Redesigning a minibinder against a fungal SMP domain protein

The target is an SMP domain-containing protein from Sordariomycetes fungi, and the sequence used may be a single domain of it.

Target sequence: MEGDIPQKDELQARAMEGRPITQSEASTIATNESDMTGHGPIKGGTAATAQSIHDRQQNFLEKAGDIARKPIDEITKKDAAEVQSAESRLAGGPVGRGSFSSDVQSVADQNARASRE

Starting binder, 74 residues: NWSLDELIAYLFALLFKMRASRRRPSRWFREVVREAERAAEEAEREGVSPEEVREIRELVREILEFDEELRAAA

Folding the sequences together gives this model.
Amino acid sequence: MEGDIPQKDELQARAMEGRPITQSEASTIATNESDMTGHGPIKGGTAATAQSIHDRQQNFLEKAGDIARKPIDEITKKDAAEVQSAESRLAGGPVGRGSFSSDVQSVADQNARASRE
Amino acid sequence: NWSLDELIAYLFALLFKMRASRRRPSRWFREVVREAERAAEEAEREGVSPEEVREIRELVREILEFDEELRAAA
Repeated sequence: MEGDIPQKDELQARAMEGRPITQSEASTIATNESDMTGHGPIKGGTAATAQSIHDRQQNFLEKAGDIARKPIDEITKKDAAEVQSAESRLAGGPVGRGSFSSDVQSVADQNARASRE
Repeated sequence: NWSLDELIAYLFALLFKMRASRRRPSRWFREVVREAERAAEEAEREGVSPEEVREIRELVREILEFDEELRAAA
């Protein structure tokens, strides 16, 4: 029986807004899903999705934090590419204007231009 | 829950994004800031990680000041 289980797209949108999907939340969703179905975790279900988003968010945060700690004039296009890859995995697709990696790319481009002066 | 190190990484990334984009952060940043403050207070009360506690408090101060600056300019 399908009920008021959070949608996968809603979980993705929340994660992209910067809301943490904690391990606690993933576990709660798994419990609610098991209660609704009368079975254990569903392969490919909302709980599995929440766990995956949590893991991807942690990976993105590690890379973003490493970049954010750099002196701003040392940020490179390689840095932007690495964090763009992690951010795309978190988003489940390409990221665009307003994303963290887009901002990193802008800084890297500015740094490359400034090095001619 | 996220560790002090993970919270510090998030706060650095948030501040970077605010500076680079000059846009106000998403509404969820306040919840993360509150969690970071709570974690720092607990760590201080337990007498652990004094450098991380100081760093979190400095980052939070800078983030809130910059957010206020952006709001006032809007």

The site is largely helical, taking in target residues from H54 to R69 and from F100 to V107, along with loop residues such as target G18, P20 and G98. The starting binder meets it mostly through its first helix.

All structures and binding effects here are computed predictions; none was measured in a laboratory. Each candidate is built on and compared with the parent, the best design so far. Target residues are always labelled as such, and all others belong to the binder.

1. Q: In helix 1, D5 grazes target R69 and F12 rests on target A68 and R69; in helix 2, W28 lies against target R19. Can D5E, F12I and W28F together be regarded as beneficial? A: No, they are predicted to be inconsequential, and the parent stays. The binder sits differently: E5 touches target T22 and hydrogen-bonds to target Q58, I12 meets target A64, G65 and F100, and F28 has no stable partner. These contacts may reflect the shift as much as the side chains.

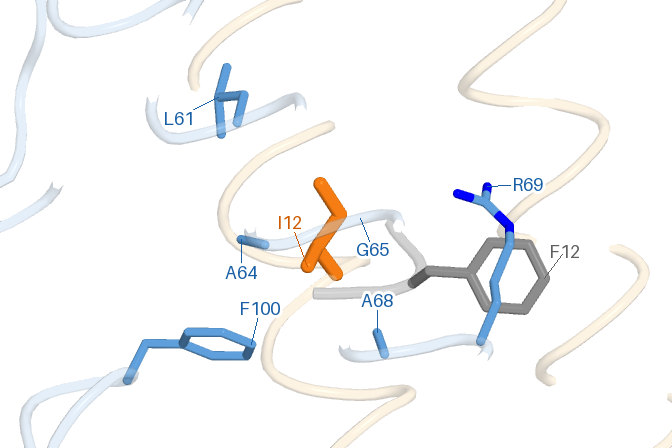
F12I beside target L61, A64, G65, A68, R69 and F100, with the old side chain gray, the new one orange and target residues blue. Each close-up shows one of several predicted models, with close polar atoms joined by dashes; the text goes by what most predictions agree on, which may be fewer bonds.

2. Q: Along helix 1, I8 brushes target R69, while A13 and K17 touch target F100. K17 also hydrogen-bonds to the target G98 backbone and forms a salt bridge with target D103. What do I8E, A13Y and K17H do to binding? A: Nothing notable; predicted binding holds steady, and none is kept. E8 remains peripheral, Y13 spreads over target F60, L61, A64 and F100, and H17 keeps lysine's partners, exchanging the salt bridge for a hydrogen bond. Gains and losses may cancel.

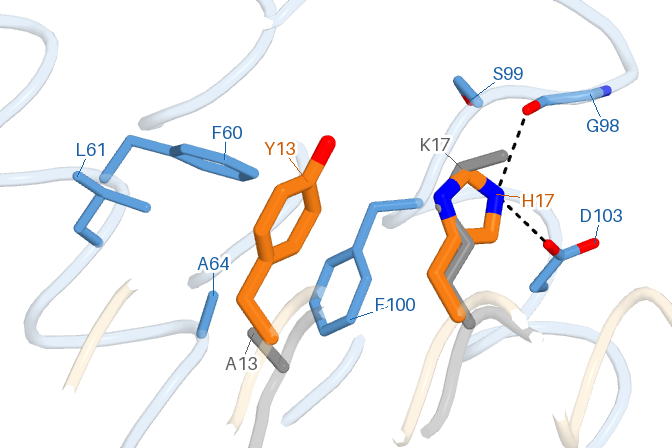
K17H and A13Y among target F60, L61, A64, G98, F100 and D103.

3. Q: D5 scarcely reaches target R69. Would D5E alone make a stronger or a weaker candidate? A: Neither; it seems equivalent in the model and is dropped. E5 finds no lasting contact, suggesting that a longer acid offers little here.

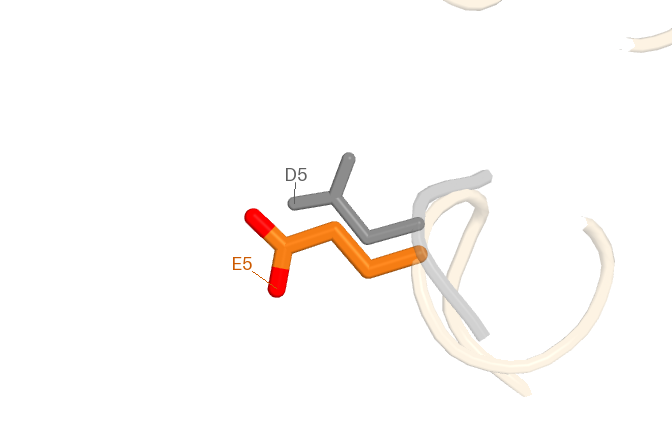
D5E, with no target residue near enough to draw.

4. Q: W2, in the loop before helix 1, lies against target P20 and L61. True or false: W2K changes binding very little. A: False; predicted binding deteriorates, so W2 stays. The binder cannot be placed reliably. A flexible, charged lysine is probably a poor substitute for a broad ring on these nonpolar residues.

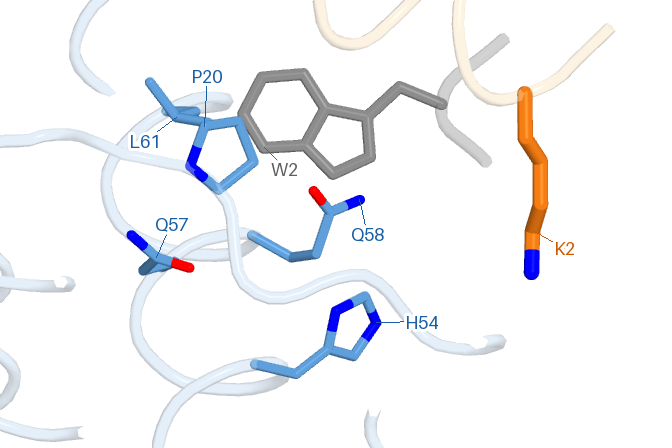
W2K near target P20, H54, Q57, Q58 and L61.

5. Q: F12 touches target A68 and R69, W28 touches target R19, and its helix 2 neighbor F29 has no regular target partner. Does combining F12I, W28F and F29R weaken or strengthen the association? A: It weakens it in the prediction and is discarded. No dependable bound arrangement emerges. F29R is a suspect, since the other replacements were tolerated alongside D5E, but it is not tested alone.

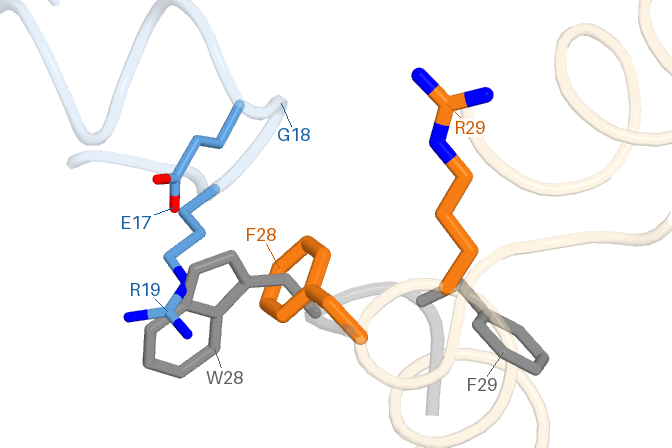
W28F and F29R near target E17, G18 and R19.

6. Q: A13 and K17 both touch target F100, and K17 also bonds to target G98 and D103. I only have budget for variants that improve binding. Does A13F with K17N qualify? A: It doesn't; predicted binding drops sharply, and the parent stands. The binder's placement is uncertain, so contacts cannot explain the loss. Because a ring at position 13 was tolerated in candidate 2, the short asparagine or the pairing may matter more than bulk alone.

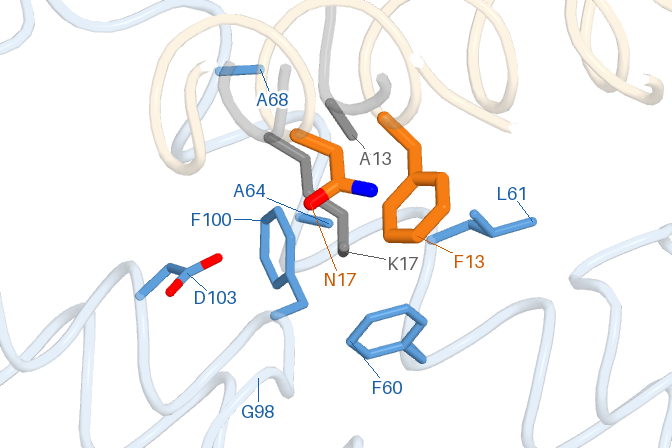
A13F and K17N with target F60, L61, A64, G98, F100 and D103.

7. Q: F16, in helix 1, nestles among target A68, I75, F100 and V104. Can F16L be regarded as beneficial for engaging the target? A: No, it is predicted to be detrimental, and F16 stays. The model settles on no convincing complex. This parent may depend on the larger ring to fill that hydrophobic patch.

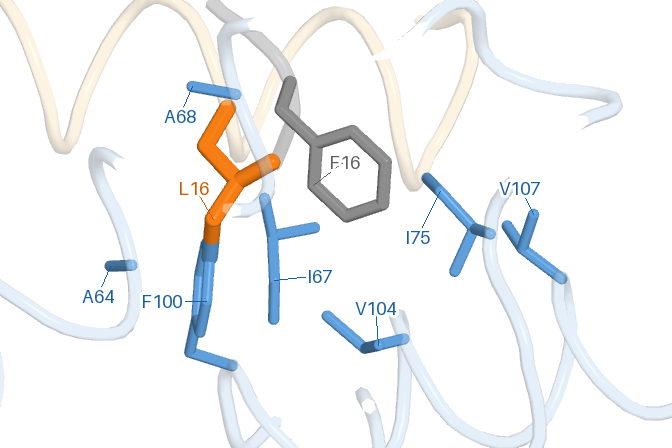
F16L amid target A68, I75, F100, V104 and V107.

8. Q: F12 leans on target A68 and R69. What does F12M do to binding? A: Nothing notable is predicted, so the parent is unchanged. Methionine reaches the same residues, suggesting that a flexible nonpolar chain can cover this surface about as well as phenylalanine.

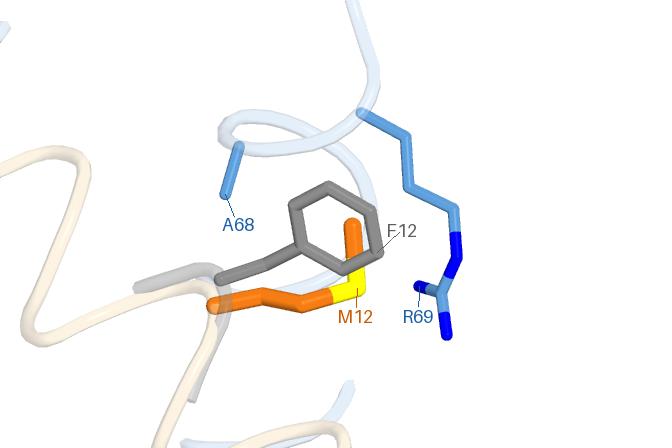
F12M against target A68 and R69.

9. Q: E6, early in helix 1, hydrogen-bonds to target Q58. Would E6M make a stronger or a weaker candidate? A: Stronger, the prediction suggests, and it becomes the parent. M6 lies along target Q58 and L61, while V32 loses contact with target P20. Covering the leucine with a nonpolar chain is probably worth more than a hydrogen bond for which water competes.

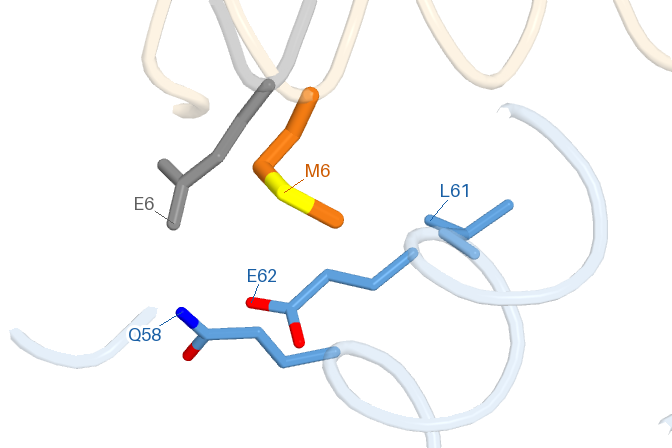
E6M beside target Q58, L61 and E62.

10. Q: In this parent, F12 rests on target R69. True or false: F12Y changes binding very little. A: False; predicted binding improves, and Y12 is carried forward. It still rests on target R69, while W28 gains a hydrogen bond to target E17 and V32 returns to target P20. Tyrosine's polar tip may suit an arginine neighbor, but its own contacts do not explain the gain.

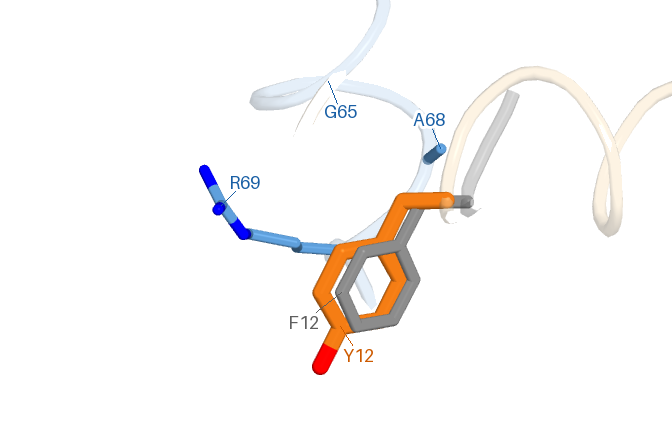
F12Y with target G65, A68 and R69.

11. Q: In helix 1, Y10 touches target L61 and A20 touches target D103. Does Y10W with A20K weaken or strengthen the association? A: It weakens the modelled association, and neither is kept. W10 retains target L61 and hydrogen-bonds to the target G18 backbone; K20 touches target D103 and V107 without a salt bridge. The added contacts leave the loss unexplained, and neither replacement can be singled out.

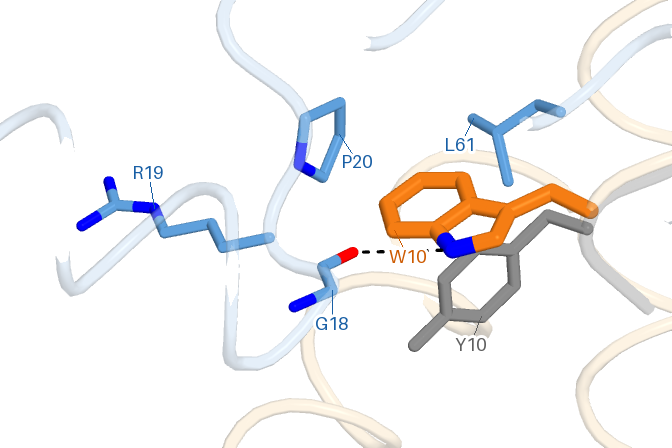
Y10W near target G18, R19, P20 and L61.

12. Q: M6 lies against target Q58, L61 and E62, while loop residue R22 has no lasting target contact. If I can only pay for improvements, does M6N with R22G qualify? A: It doesn't; computed binding goes down, and the parent stays. N6 hydrogen-bonds to target Q58, as glutamate did, and G22 remains unengaged. Losing methionine's packing is a likely cause, though glycine could also loosen the loop.

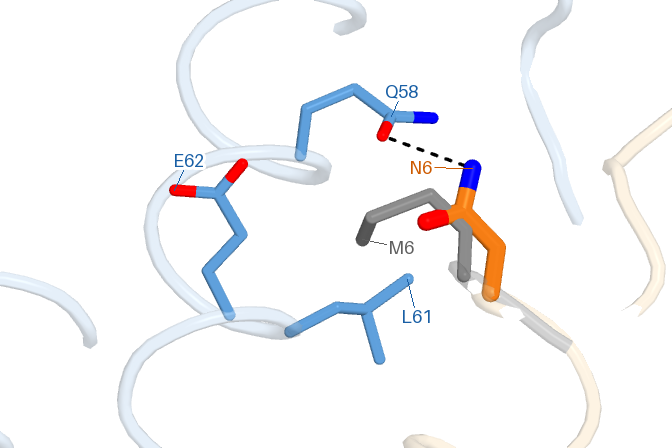
M6N next to target Q58, L61 and E62.

13. Q: A20 sits against target D103. Can A20V be regarded as beneficial? A: No, it is inconsequential in the model and is not adopted. Valine also reaches target V107, but W2 parts from target Q57 and V32 from target P20, perhaps offsetting the extra packing.

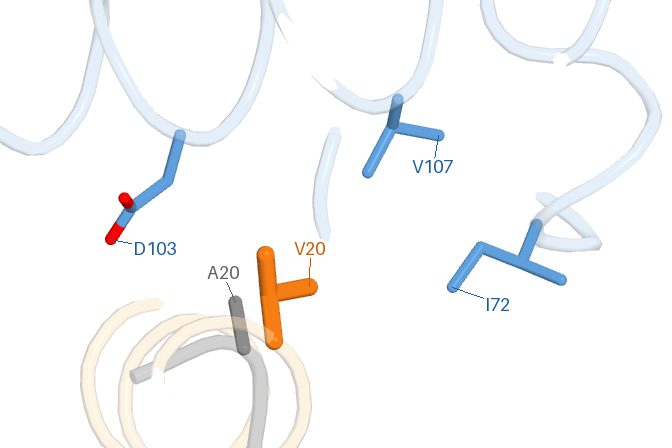
A20V with target I72, D103 and V107.

14. Q: A13 is tucked against target F100. What does A13R do to binding? A: It weakens predicted binding, so alanine remains. Arginine reaches target F60, A64 and F100, all nonpolar. Placing an unpaired charge among them probably costs more than the wider contact returns.

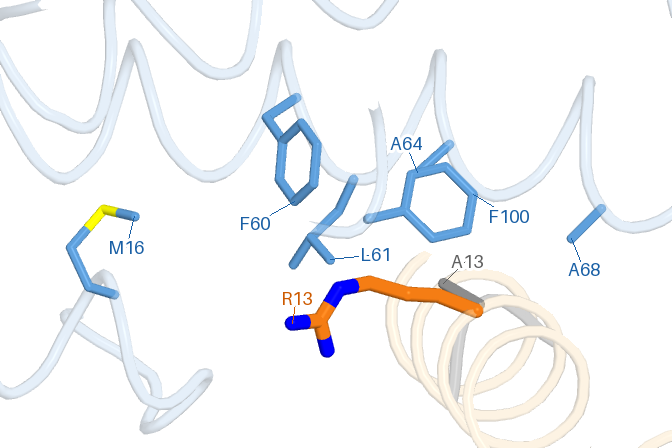
A13R among target F60, L61, A64 and F100.

15. Q: With M6 and Y12 in place, F16 touches target A68, I75, F100, D103 and V104. Would F16L make a stronger or a weaker candidate on this parent? A: Neither; it seems equivalent in the prediction, and F16 is retained. Leucine settles against target A68, I72, I75 and F100. The contrast with candidate 7 suggests that support from M6 and Y12 makes the smaller side chain tolerable.

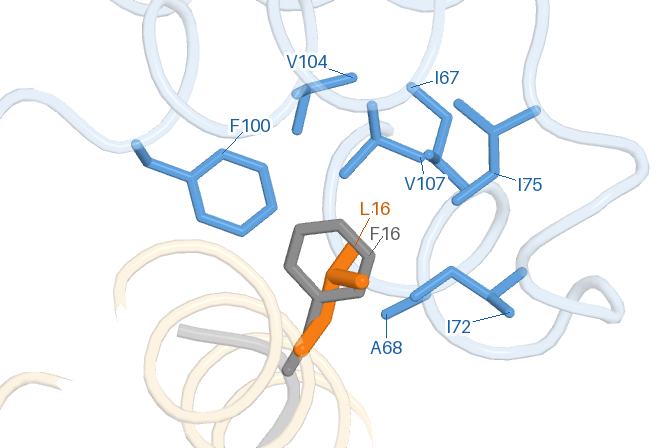
F16L amid target A68, I72, I75, F100 and V104.

16. Q: A9, in helix 1, only skims target L61, G65 and R69, while K17 engages target G98, F100 and D103. True or false: A9N with K17M changes binding very little. A: False; computed binding improves, and both enter the parent. N9 fits against target L61 and G65, hydrogen-bonding to target R69 and the target L61 backbone. M17 gives up lysine's polar bonds and lies on target F100 and D103. Asparagine's bonds or methionine's fit beside an aromatic ring could help, but their effects are not separated.

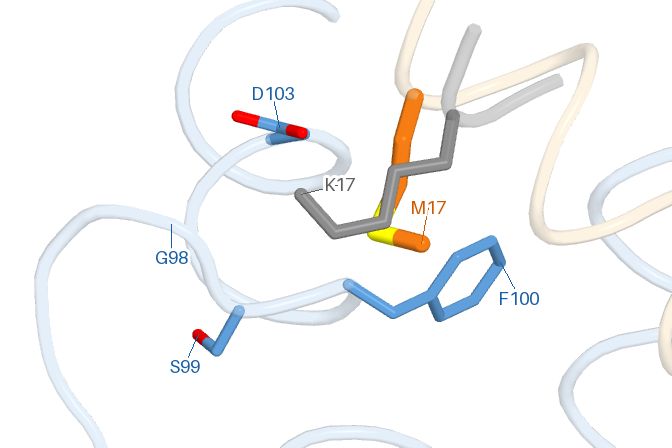
K17M beside target G98, S99, F100 and D103.

17. Q: I8 makes only glancing contact with target R69. Does I8D weaken or strengthen the association? A: It is predicted to do neither and is left out. D8 forms a salt bridge with target R69, but N9 loses its bond to the target L61 backbone and M6 leaves target Q57. A salt bridge at the edge may bring little net reward.

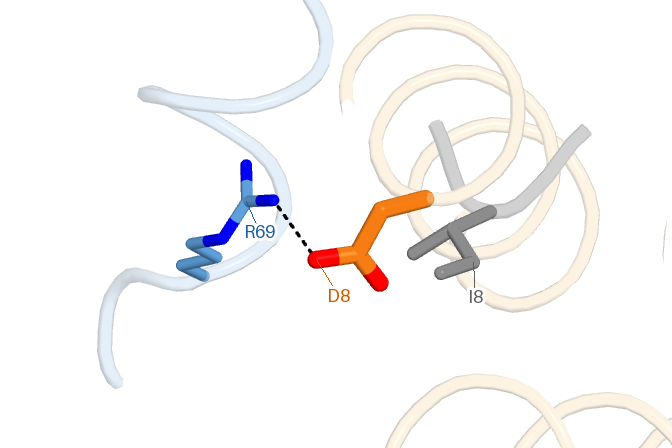
I8D alongside target R69.

18. Q: S21, at the end of helix 1, brushes target D103, and D67 in helix 3 has no consistent target contact. With a budget only for improvements, does S21R with D67E qualify? A: It doesn't; predicted binding falls, and both are dropped. R21 forms a salt bridge with target D103 and hydrogen-bonds to the target G98 backbone, E67 stays unengaged, and M6 loses target Q57. These contacts give no clear reason for the decline.

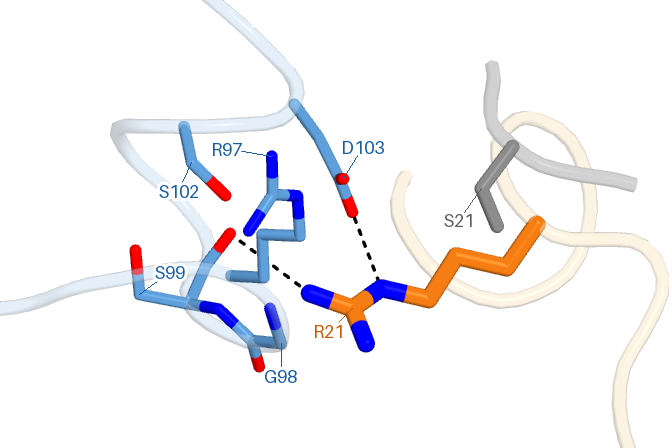
S21R near target R97, G98, S99, S102 and D103.

19. Q: W28 lies against target E17 and R19, while neither F29 nor helix 1's L7 holds a target contact. Can L7Y, W28R and F29E together be regarded as beneficial? A: Yes, they are predicted to be beneficial, and all are kept. R28 forms a salt bridge with target E17, Y7 grazes target P20, and E29 finds no target partner. Elsewhere, W2 gains a hydrogen bond to target Q57 and E31 loses its salt bridge with target R19. The new charge pairing plausibly helps, but the credit belongs to the set.

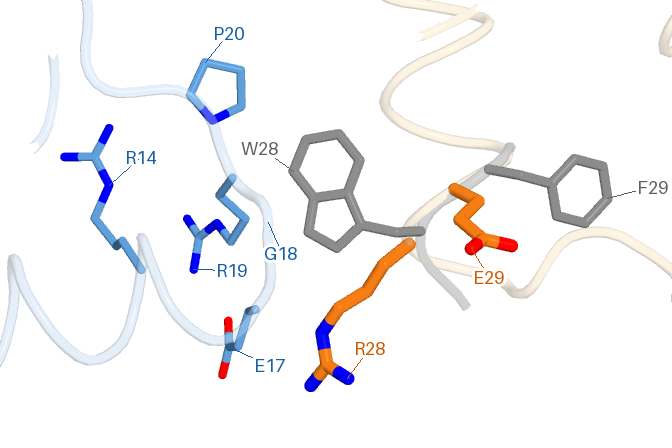
W28R and F29E with target R14, E17, G18, R19 and P20.

Candidate 19 is the best design overall and is predicted to bind far better than the start, with a confidently modelled interface. It carries E6M, L7Y, A9N, F12Y, K17M, W28R and F29E.

Final sequence: NWSLDMYINYLYALLFMMRASRRRPSRREREVVREAERAAEEAEREGVSPEEVREIRELVREILEFDEELRAAA

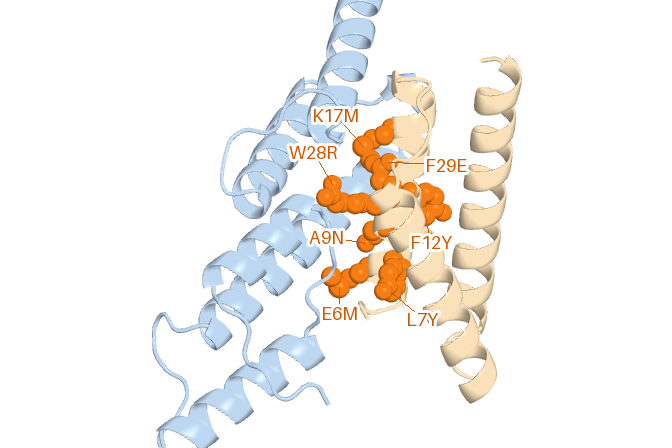
The final complex, with the target pale blue, the binder pale orange and side chains that differ from the start as orange spheres.

The predictions favor a largely nonpolar face on and just before helix 1. W2 and M6 cover the area around target L61, joined by Y10. A13 and M17 meet target F100, and F16 fills the neighboring hydrophobic patch, more dependably than leucine. Y12 rests on target R69. Methionine at position 6 and tyrosine at position 12 have the clearest support, since each improves predicted binding as a single replacement.

Around that face, the predictions favor matched polar partners, with N9 bonding to target R69 and R28 pairing with target E17, although these, like M17, are supported only in combinations. They argue against lysine at position 2 and arginine at position 13 and, less certainly, against a short polar residue at position 6 or 17. Extra reach or charge at positions 5, 8, 20 and 21 brings no predicted gain in the candidates tried, even where it adds a contact.